Client: The target is the DNA gyrase inhibitor SbmC from Klebsiella pneumoniae: MTTLGKKTIAGFHLVGPWDHTVKQGFEQLMMWVENHQVPAREWVAVYYDNPEEVPAEKLRCATAVAVDEDYVIPANSEGVILAAIAGGDYACARARVVDYDFATPWMQFFDSLQQSTAYRIAPQPCFEVYLNDGNHDGYWDIDMYVPVERVAS

The starting minibinder is: SNKLGAEQLARILEMFYPSEELREAIRELAEAPEEEVEEGIEEVERVLRERGVKEKSIELFKRMARRIFL

Backbone model:
């Protein structure tokens, strides 16, 4: 598993069902990045809530790009915020997504983590990093990050 | 524990298929006594099919749920 440093991100915070708001958020993000020539490094989606505990209409997510720690949001960037993905211990898995089936690799990853004796899933946000433009390439390569805690033995 | 596994299963399913009906079905499965677990799994399966979830994902859910609750 991986210990990450804090990651500074810039993008949009959205509230509502994630199957709707993530798509809406990336549409807004793509326009902002293009219009302002943002020096985007990584494209990410961050899932701030536990949907078991939070109604769908109140779920929070962000669609964002990783930026340098000293990045300043340019003028006329209405709605754009700076935020961070917390540093800490994460499990990471890479997958190829075809036919927009993001659910299967995430379920497989959670399944493998549930079988782990070394780690348990922590309640902090999960996130995913998009390694390519799947609308252009016909598939998405993604890194999935799940916060974890070491199990004391 | 069953509670920790159930929370993680709910988290991943609702991440992709957020709905009050799914959330309630998962909660009922997590609270079910052992003899009712298969019925609870079938109810979540029904909800997932109504949402148009692919059969591969439904079969994966069923394997995870049986491991957690049985």
């Amino acid at each position: 598993m991986t210990t990450l440093g804090k990651k500074t991100i810039a993008g949009f915070h959205l509230v509502g069902p994630w199957d709707h708001t993530v798509k809406q958020g990336f549409e807004q993000l793509m326009m902002w990045v293009e219009n302002h020539q943002v020096p985007a490094r990584e494209w990410v989606a961050v899932y701030y809530d536990n949907p078991e505990e939070v109604p769908a209409e109140k779920l929070r997510c962000a669609t964002a790009v990783a930026v340098d720690e000293d990045y300043v949001i340019p003028a006329n960037s209405e709605g754009v915020i700076l935020a961070a993905i917390a540093g800490g211990d994460y499990a990471c898995a890479r997958a190829r997504v075809v036919d927009y089936d993001f659910a299967t690799p995430w379920m497989q990853f959670f399944d493998s983590l549930q079988q782990s004796t070394a780690y348990r899933i922590a309640p902090q946000p999960c996130f995913e990093v998009y390694l390519n433009d799947g609308n252009h390439d016909g598939y998405w390569d993604i890194d999935m990050y799940v916060p974890v805690e070491r199990v004391a033995s | 524990s069953n509670k920790l596994g159930a929370e993680q299963l709910a988290r991943i399913l609702e991440m992709f298929y957020p709905s009050e009906e799914l959330r309630e079905a998962i909660r009922e499965l997590a609270e079910a006594p052992e003899e009712e677990v298969e019925e609870g799994i079938e109810e979540v399966e029904r909800v997932l099919r109504e949402r148009g979830v692919k059969e591969k994902s439904i079969e994966l859910f069923k394997r995870m749920a049986r491991r957690i609750f049985l």

Consultant: All structures and binding effects here are computed rather than measured, and they could be mistaken.

Client: Is the binder mutant F16→E predicted to bind better, worse or the same as the starting design, our reference?

Consultant: Far worse. In the binder's first helix, F16 rests against the target's F102, A103 and W106. Glutamate brings a charge to that greasy patch, probably at a high cost in shed water, and the binder gets no reliable placement.

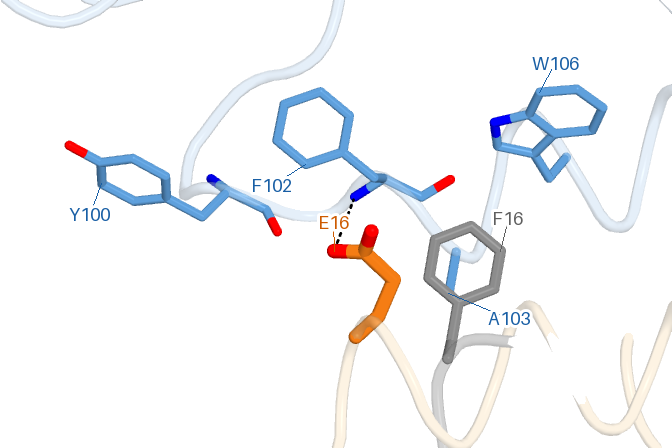
F16→E near target Y100, F102, A103 and W106, with the old side chain gray, the new one orange and target residues blue. Throughout, dashed lines are the polar contacts of just the one model drawn; the discussion ignores those that don't recur across predictions.

Client: True or false: K56→H changes predicted binding very little.

Consultant: True. K56, in the fourth helix, touches target T104. Histidine keeps that contact and hydrogen-bonds to T104 and D101, but binder R11 loses its bonds to the target backbone at A122 and Q124 while picking up N50. These changes may offset each other, and the reference stays.

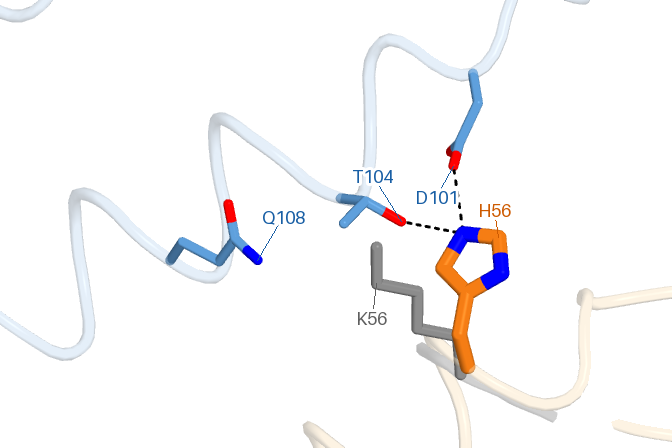
K56→H with target D101, T104 and Q108.

Client: Should E14→R be considered a gain-of-binding mutant?

Consultant: No, it is predicted to lose binding. E14, in the first helix, lies against P51 in a target loop. With arginine the docking is uncertain, perhaps because the longer side chain fits poorly there.

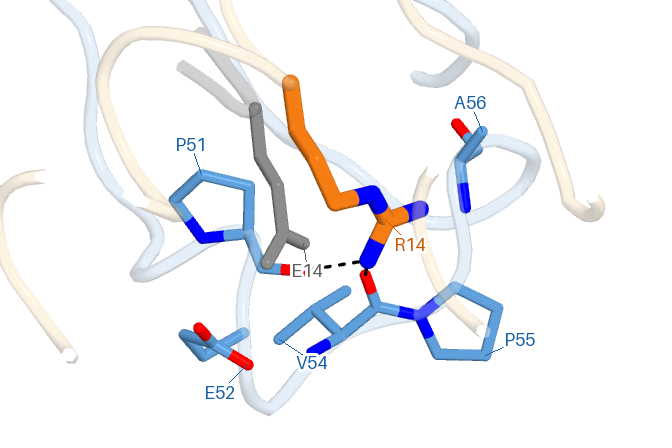
E14→R with target P51, E52, V54, P55 and A56.

Client: Does E14→K come out better, worse or the same?

Consultant: Worse, in the prediction. Lysine also replaces the glutamate against target P51 and leaves the complex poorly defined. A positive charge might seem to suit nearby target E52, but neither long, basic residue helps.

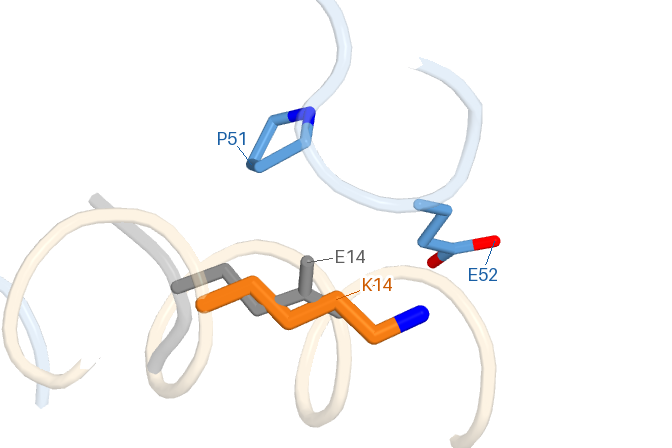
E14→K beside target P51 and E52.

Client: True or false: L9→A makes little difference to modelled binding.

Consultant: True. This first-helix leucine only grazes target Q114, and alanine makes no lasting contact, so little seems to depend on it. Binder R11 again trades its backbone bonds for contact with N50, M15 loses target W106, and E14 nears the like-charged E52, without a net effect. We keep the reference.

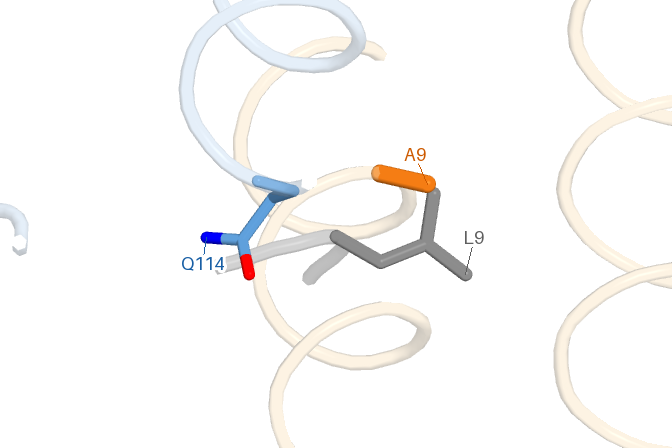
L9→A near target Q114.

Client: Would F16→H count as a gain in binding?

Consultant: No, the prediction is a loss. Histidine retains a ring, but the binder has no dependable position on the target. The smaller, more polar ring probably cannot match phenylalanine against target F102, A103 and W106.

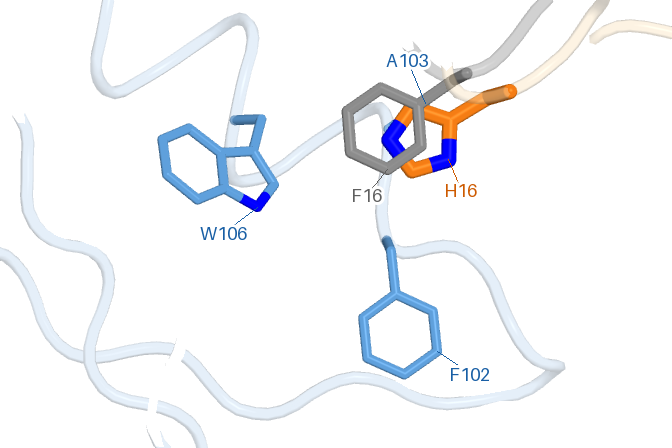
F16→H with target F102, A103 and W106.

Client: Is E7→D/L9→N/E14→R better, worse or the same for binding?

Consultant: Far worse, as computed, with no trustworthy arrangement of the complex. All three sit in the first helix, where E7 meets the like-charged target E52, L9 skims Q114 and E14 touches P51. E14→R is unfavorable alone, and aspartate and asparagine are poor helix formers, but their shares cannot be separated.

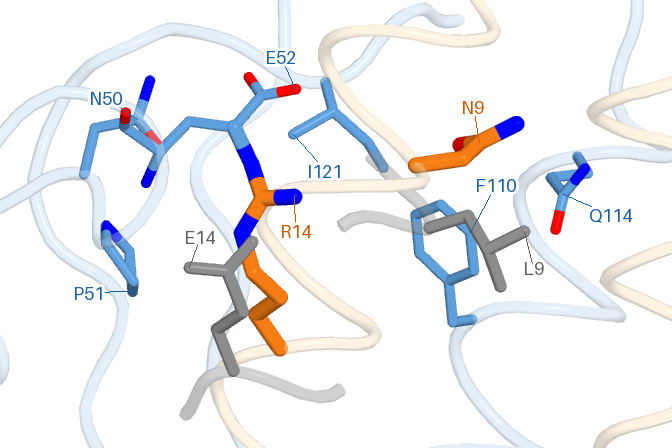
E14→R and L9→N with target N50, P51, E52, F110, Q114 and I121.

Client: True or false: I12→M/R23→W/L60→M leaves binding much as it is.

Consultant: False; predicted binding deteriorates. Binder I12 nestles against target W106, M107 and F110, L60 in the fourth helix meets M107 and Q108, and R23 in the second brushes P51 and E52. The mutant has no clear docking. Flexible methionines may fit less snugly, or tryptophan may be too bulky; no single cause is isolated.

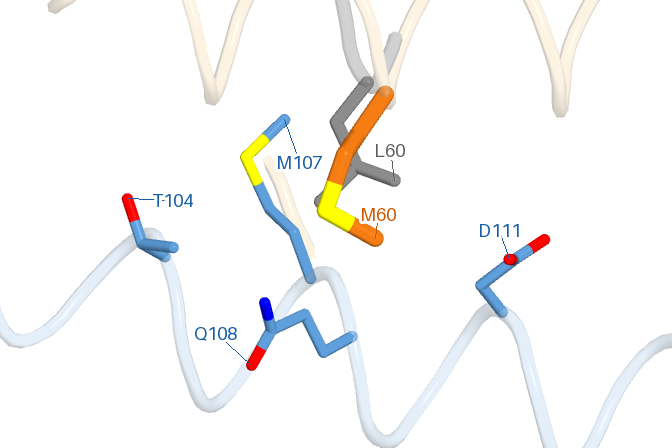
L60→M with target T104, M107, Q108 and D111.

Client: Does E7→D/F61→L/R67→E qualify as a gain-of-binding mutant?

Consultant: No, it is expected to lose binding, and its placement is unreliable. In the fourth helix, R67 forms a salt bridge with target D111, hydrogen-bonds to Q114 and touches Q115, while F61 hardly reaches M107. Glutamate facing D111 is a plausible culprit, and D7 retains a negative charge near target E52, but none is tested alone.

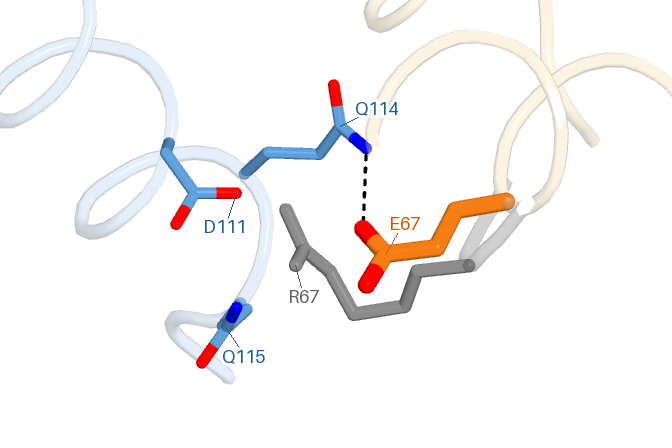
R67→E with target D111, Q114 and Q115.

Client: How does F16→V compare: better, worse or the same?

Consultant: Worse, by prediction, again without a well-defined complex. Valine is hydrophobic but probably too short to cover target F102, A103 and W106. Together with glutamate and histidine, it suggests this site wants both size and nonpolar character.

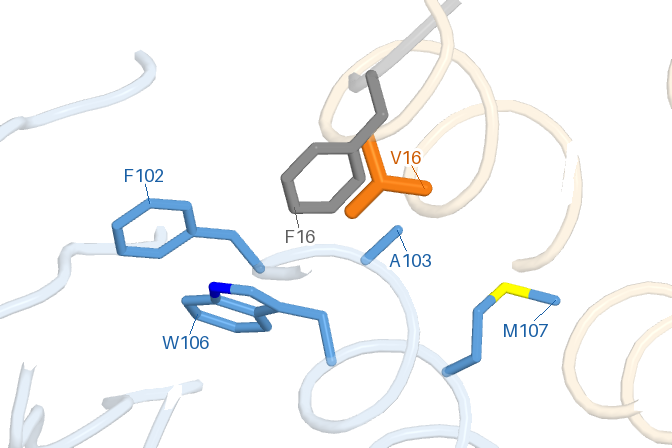
F16→V with target F102, A103, W106 and M107.

Client: True or false: E14→G has little effect on binding.

Consultant: False; predicted binding improves greatly, and this becomes the reference. Where glutamate presses on target P51, glycine only skims P51 and W18. Binder Q8 gains a hydrogen bond to Q114, and R11 gains contact with N50. Since arginine and lysine both hurt, making room probably matters more than merely removing the negative charge.

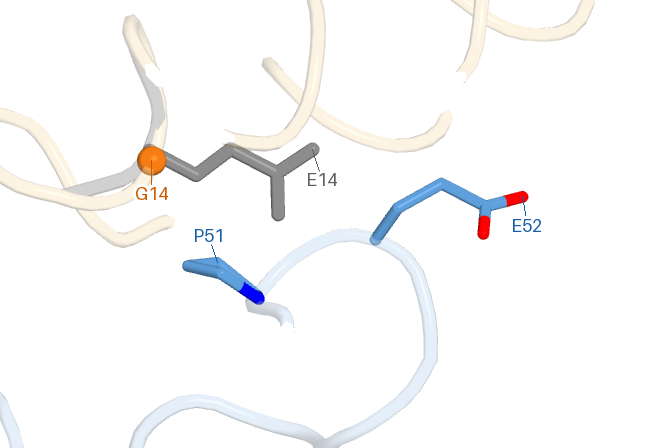
E14→G beside target P51 and E52.

Client: Should S57→V, added to that, be considered a gain-of-binding mutation?

Consultant: Yes, it gains binding in the prediction and is carried forward. This fourth-helix serine hydrogen-bonds to target T104, whereas valine leans on M107. Extending the hydrophobic contact seems worth more than the lost bond. Binder R11 also gains contact with P51, while I68 leaves Q114.

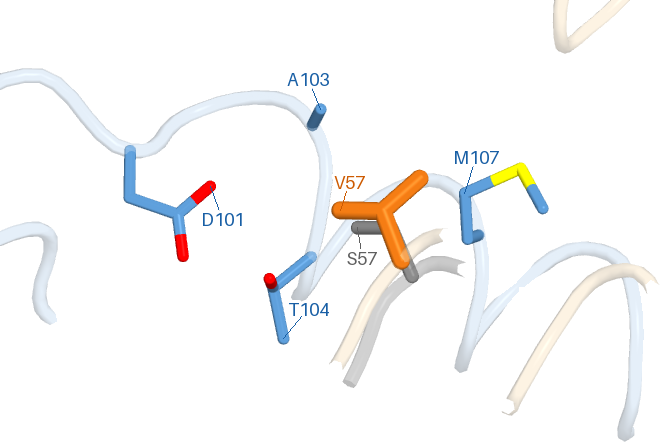
S57→V with target D101, A103, T104 and M107.

Client: Is E7→K better, worse or the same as the new reference?

Consultant: About the same, as modelled, so it is not kept. Lysine still touches target E52, removes the like-charge pairing and forms a salt bridge with E53. Such bridges may be worth little when water competes for both partners.

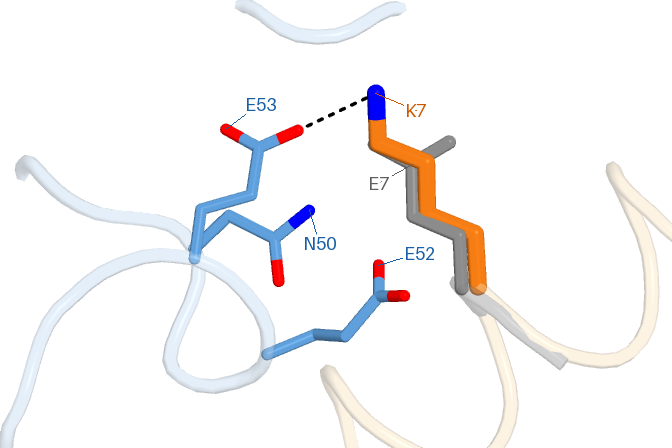
E7→K with target N50, E52 and E53.

Client: True or false: R11→K/Y17→H/R51→K barely alters binding.

Consultant: False; computed binding deteriorates sharply. Binder R11 touches target N50, P51 and F110 and hydrogen-bonds to the backbone of A122 and Q124; lysine merely touches P51 and C126. Loop residue 17 nearly loses target A103, and third-helix residue 51 loses its salt bridge to D19. Binder Q8 also loses its bond to Q114, though I68 regains contact there. Lysine's charge apparently cannot replace arginine's reach and hydrogen bonding, but the three mutations are not separated.

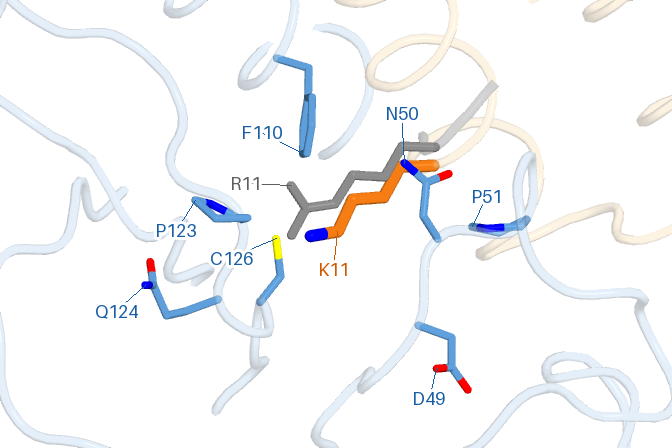
R11→K with target D49, N50, P51, F110, P123, Q124 and C126.

Client: Is E7→R/I12→V/K54→Y a gain-of-binding mutant?

Consultant: Yes, it is predicted to gain binding and becomes the reference. R7 removes the like-charge pairing but scarcely reaches target E52 and E53. V12 keeps isoleucine's partners, W106, M107 and F110. In a binder loop, K54 only brushes target D99 and D101, whereas tyrosine lies against both and hydrogen-bonds to the D99 backbone.

Elsewhere, binder R11 gains a hydrogen bond to N50, V57 reaches A103, and M64 shifts from F110 to M107. The tyrosine is an appealing explanation, but the credit belongs to the set.

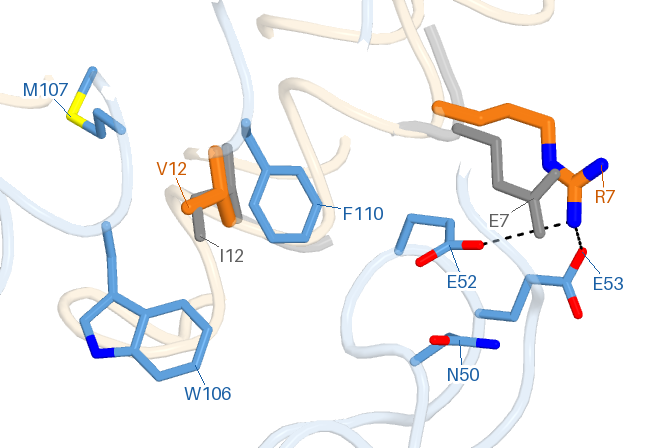
I12→V and E7→R with target N50, E52, E53, W106, M107 and F110.

Client: And is K56→Y better, worse or the same?

Consultant: Far worse, the prediction says, so the reference stands. K56 now forms a salt bridge with target D101. Tyrosine touches and hydrogen-bonds to D101 but lacks the charge, and binder G5 and Q8 lose their hold on Q114. Histidine is tolerated in the starting design, so the trouble may be tyrosine's bulk or a salt bridge that matters more in this background.

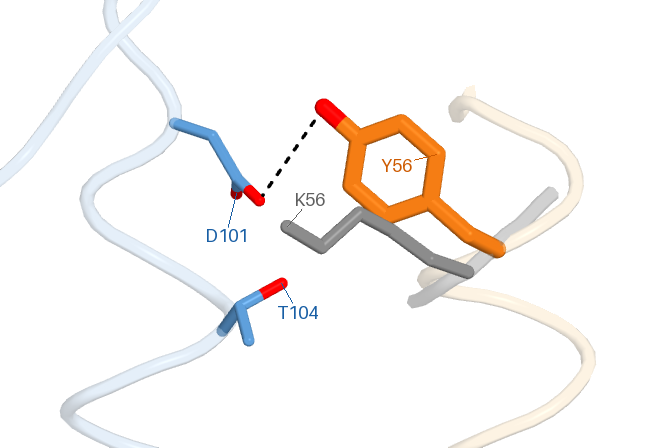
K56→Y with target D101 and T104.

Client: Which design is best overall?

Consultant: The one carrying E7→R/I12→V/E14→G/K54→Y/S57→V, with a confidently modelled interface and far better predicted binding than the start. Its sequence is: SNKLGARQLARVLGMFYPSEELREAIRELAEAPEEEVEEGIEEVERVLRERGVYEKVIELFKRMARRIFL

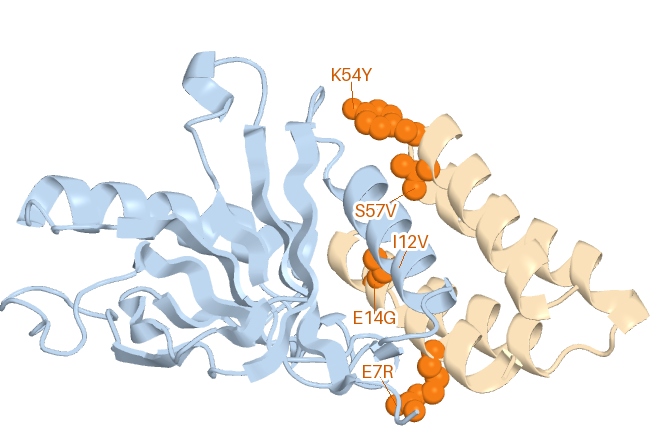
The whole final complex, with the target pale blue, the binder pale orange and side chains that differ from the start as orange spheres.

Client: What does this target want from a binder?

Consultant: The predictions favor hydrophobic cover for the target helix bearing F102, A103, W106, M107 and F110. That means phenylalanine at binder position 16 and valine at 57, supported by nonpolar residues at 12, 13, 15, 60 and 64. Beside target P51, they favor glycine at 14.

Around that core, the favored design has R11 bonding to target N50 and the backbone of A122 and Q124, Q8 bonding to Q114, and Y54 against D99. Basic residues meet the target's acids: R51 with D19, K56 with D101, and R63 and R67 with D111. Most of these are supported only by contacts or combined mutations. Position 9 tolerates alanine, and reversing the charge at 7 does little alone.

The predictions argue against small or polar residues at 16, long basic ones at 14 and tyrosine at 56, and, more tentatively, against replacing the arginines at 11, 51 and 67.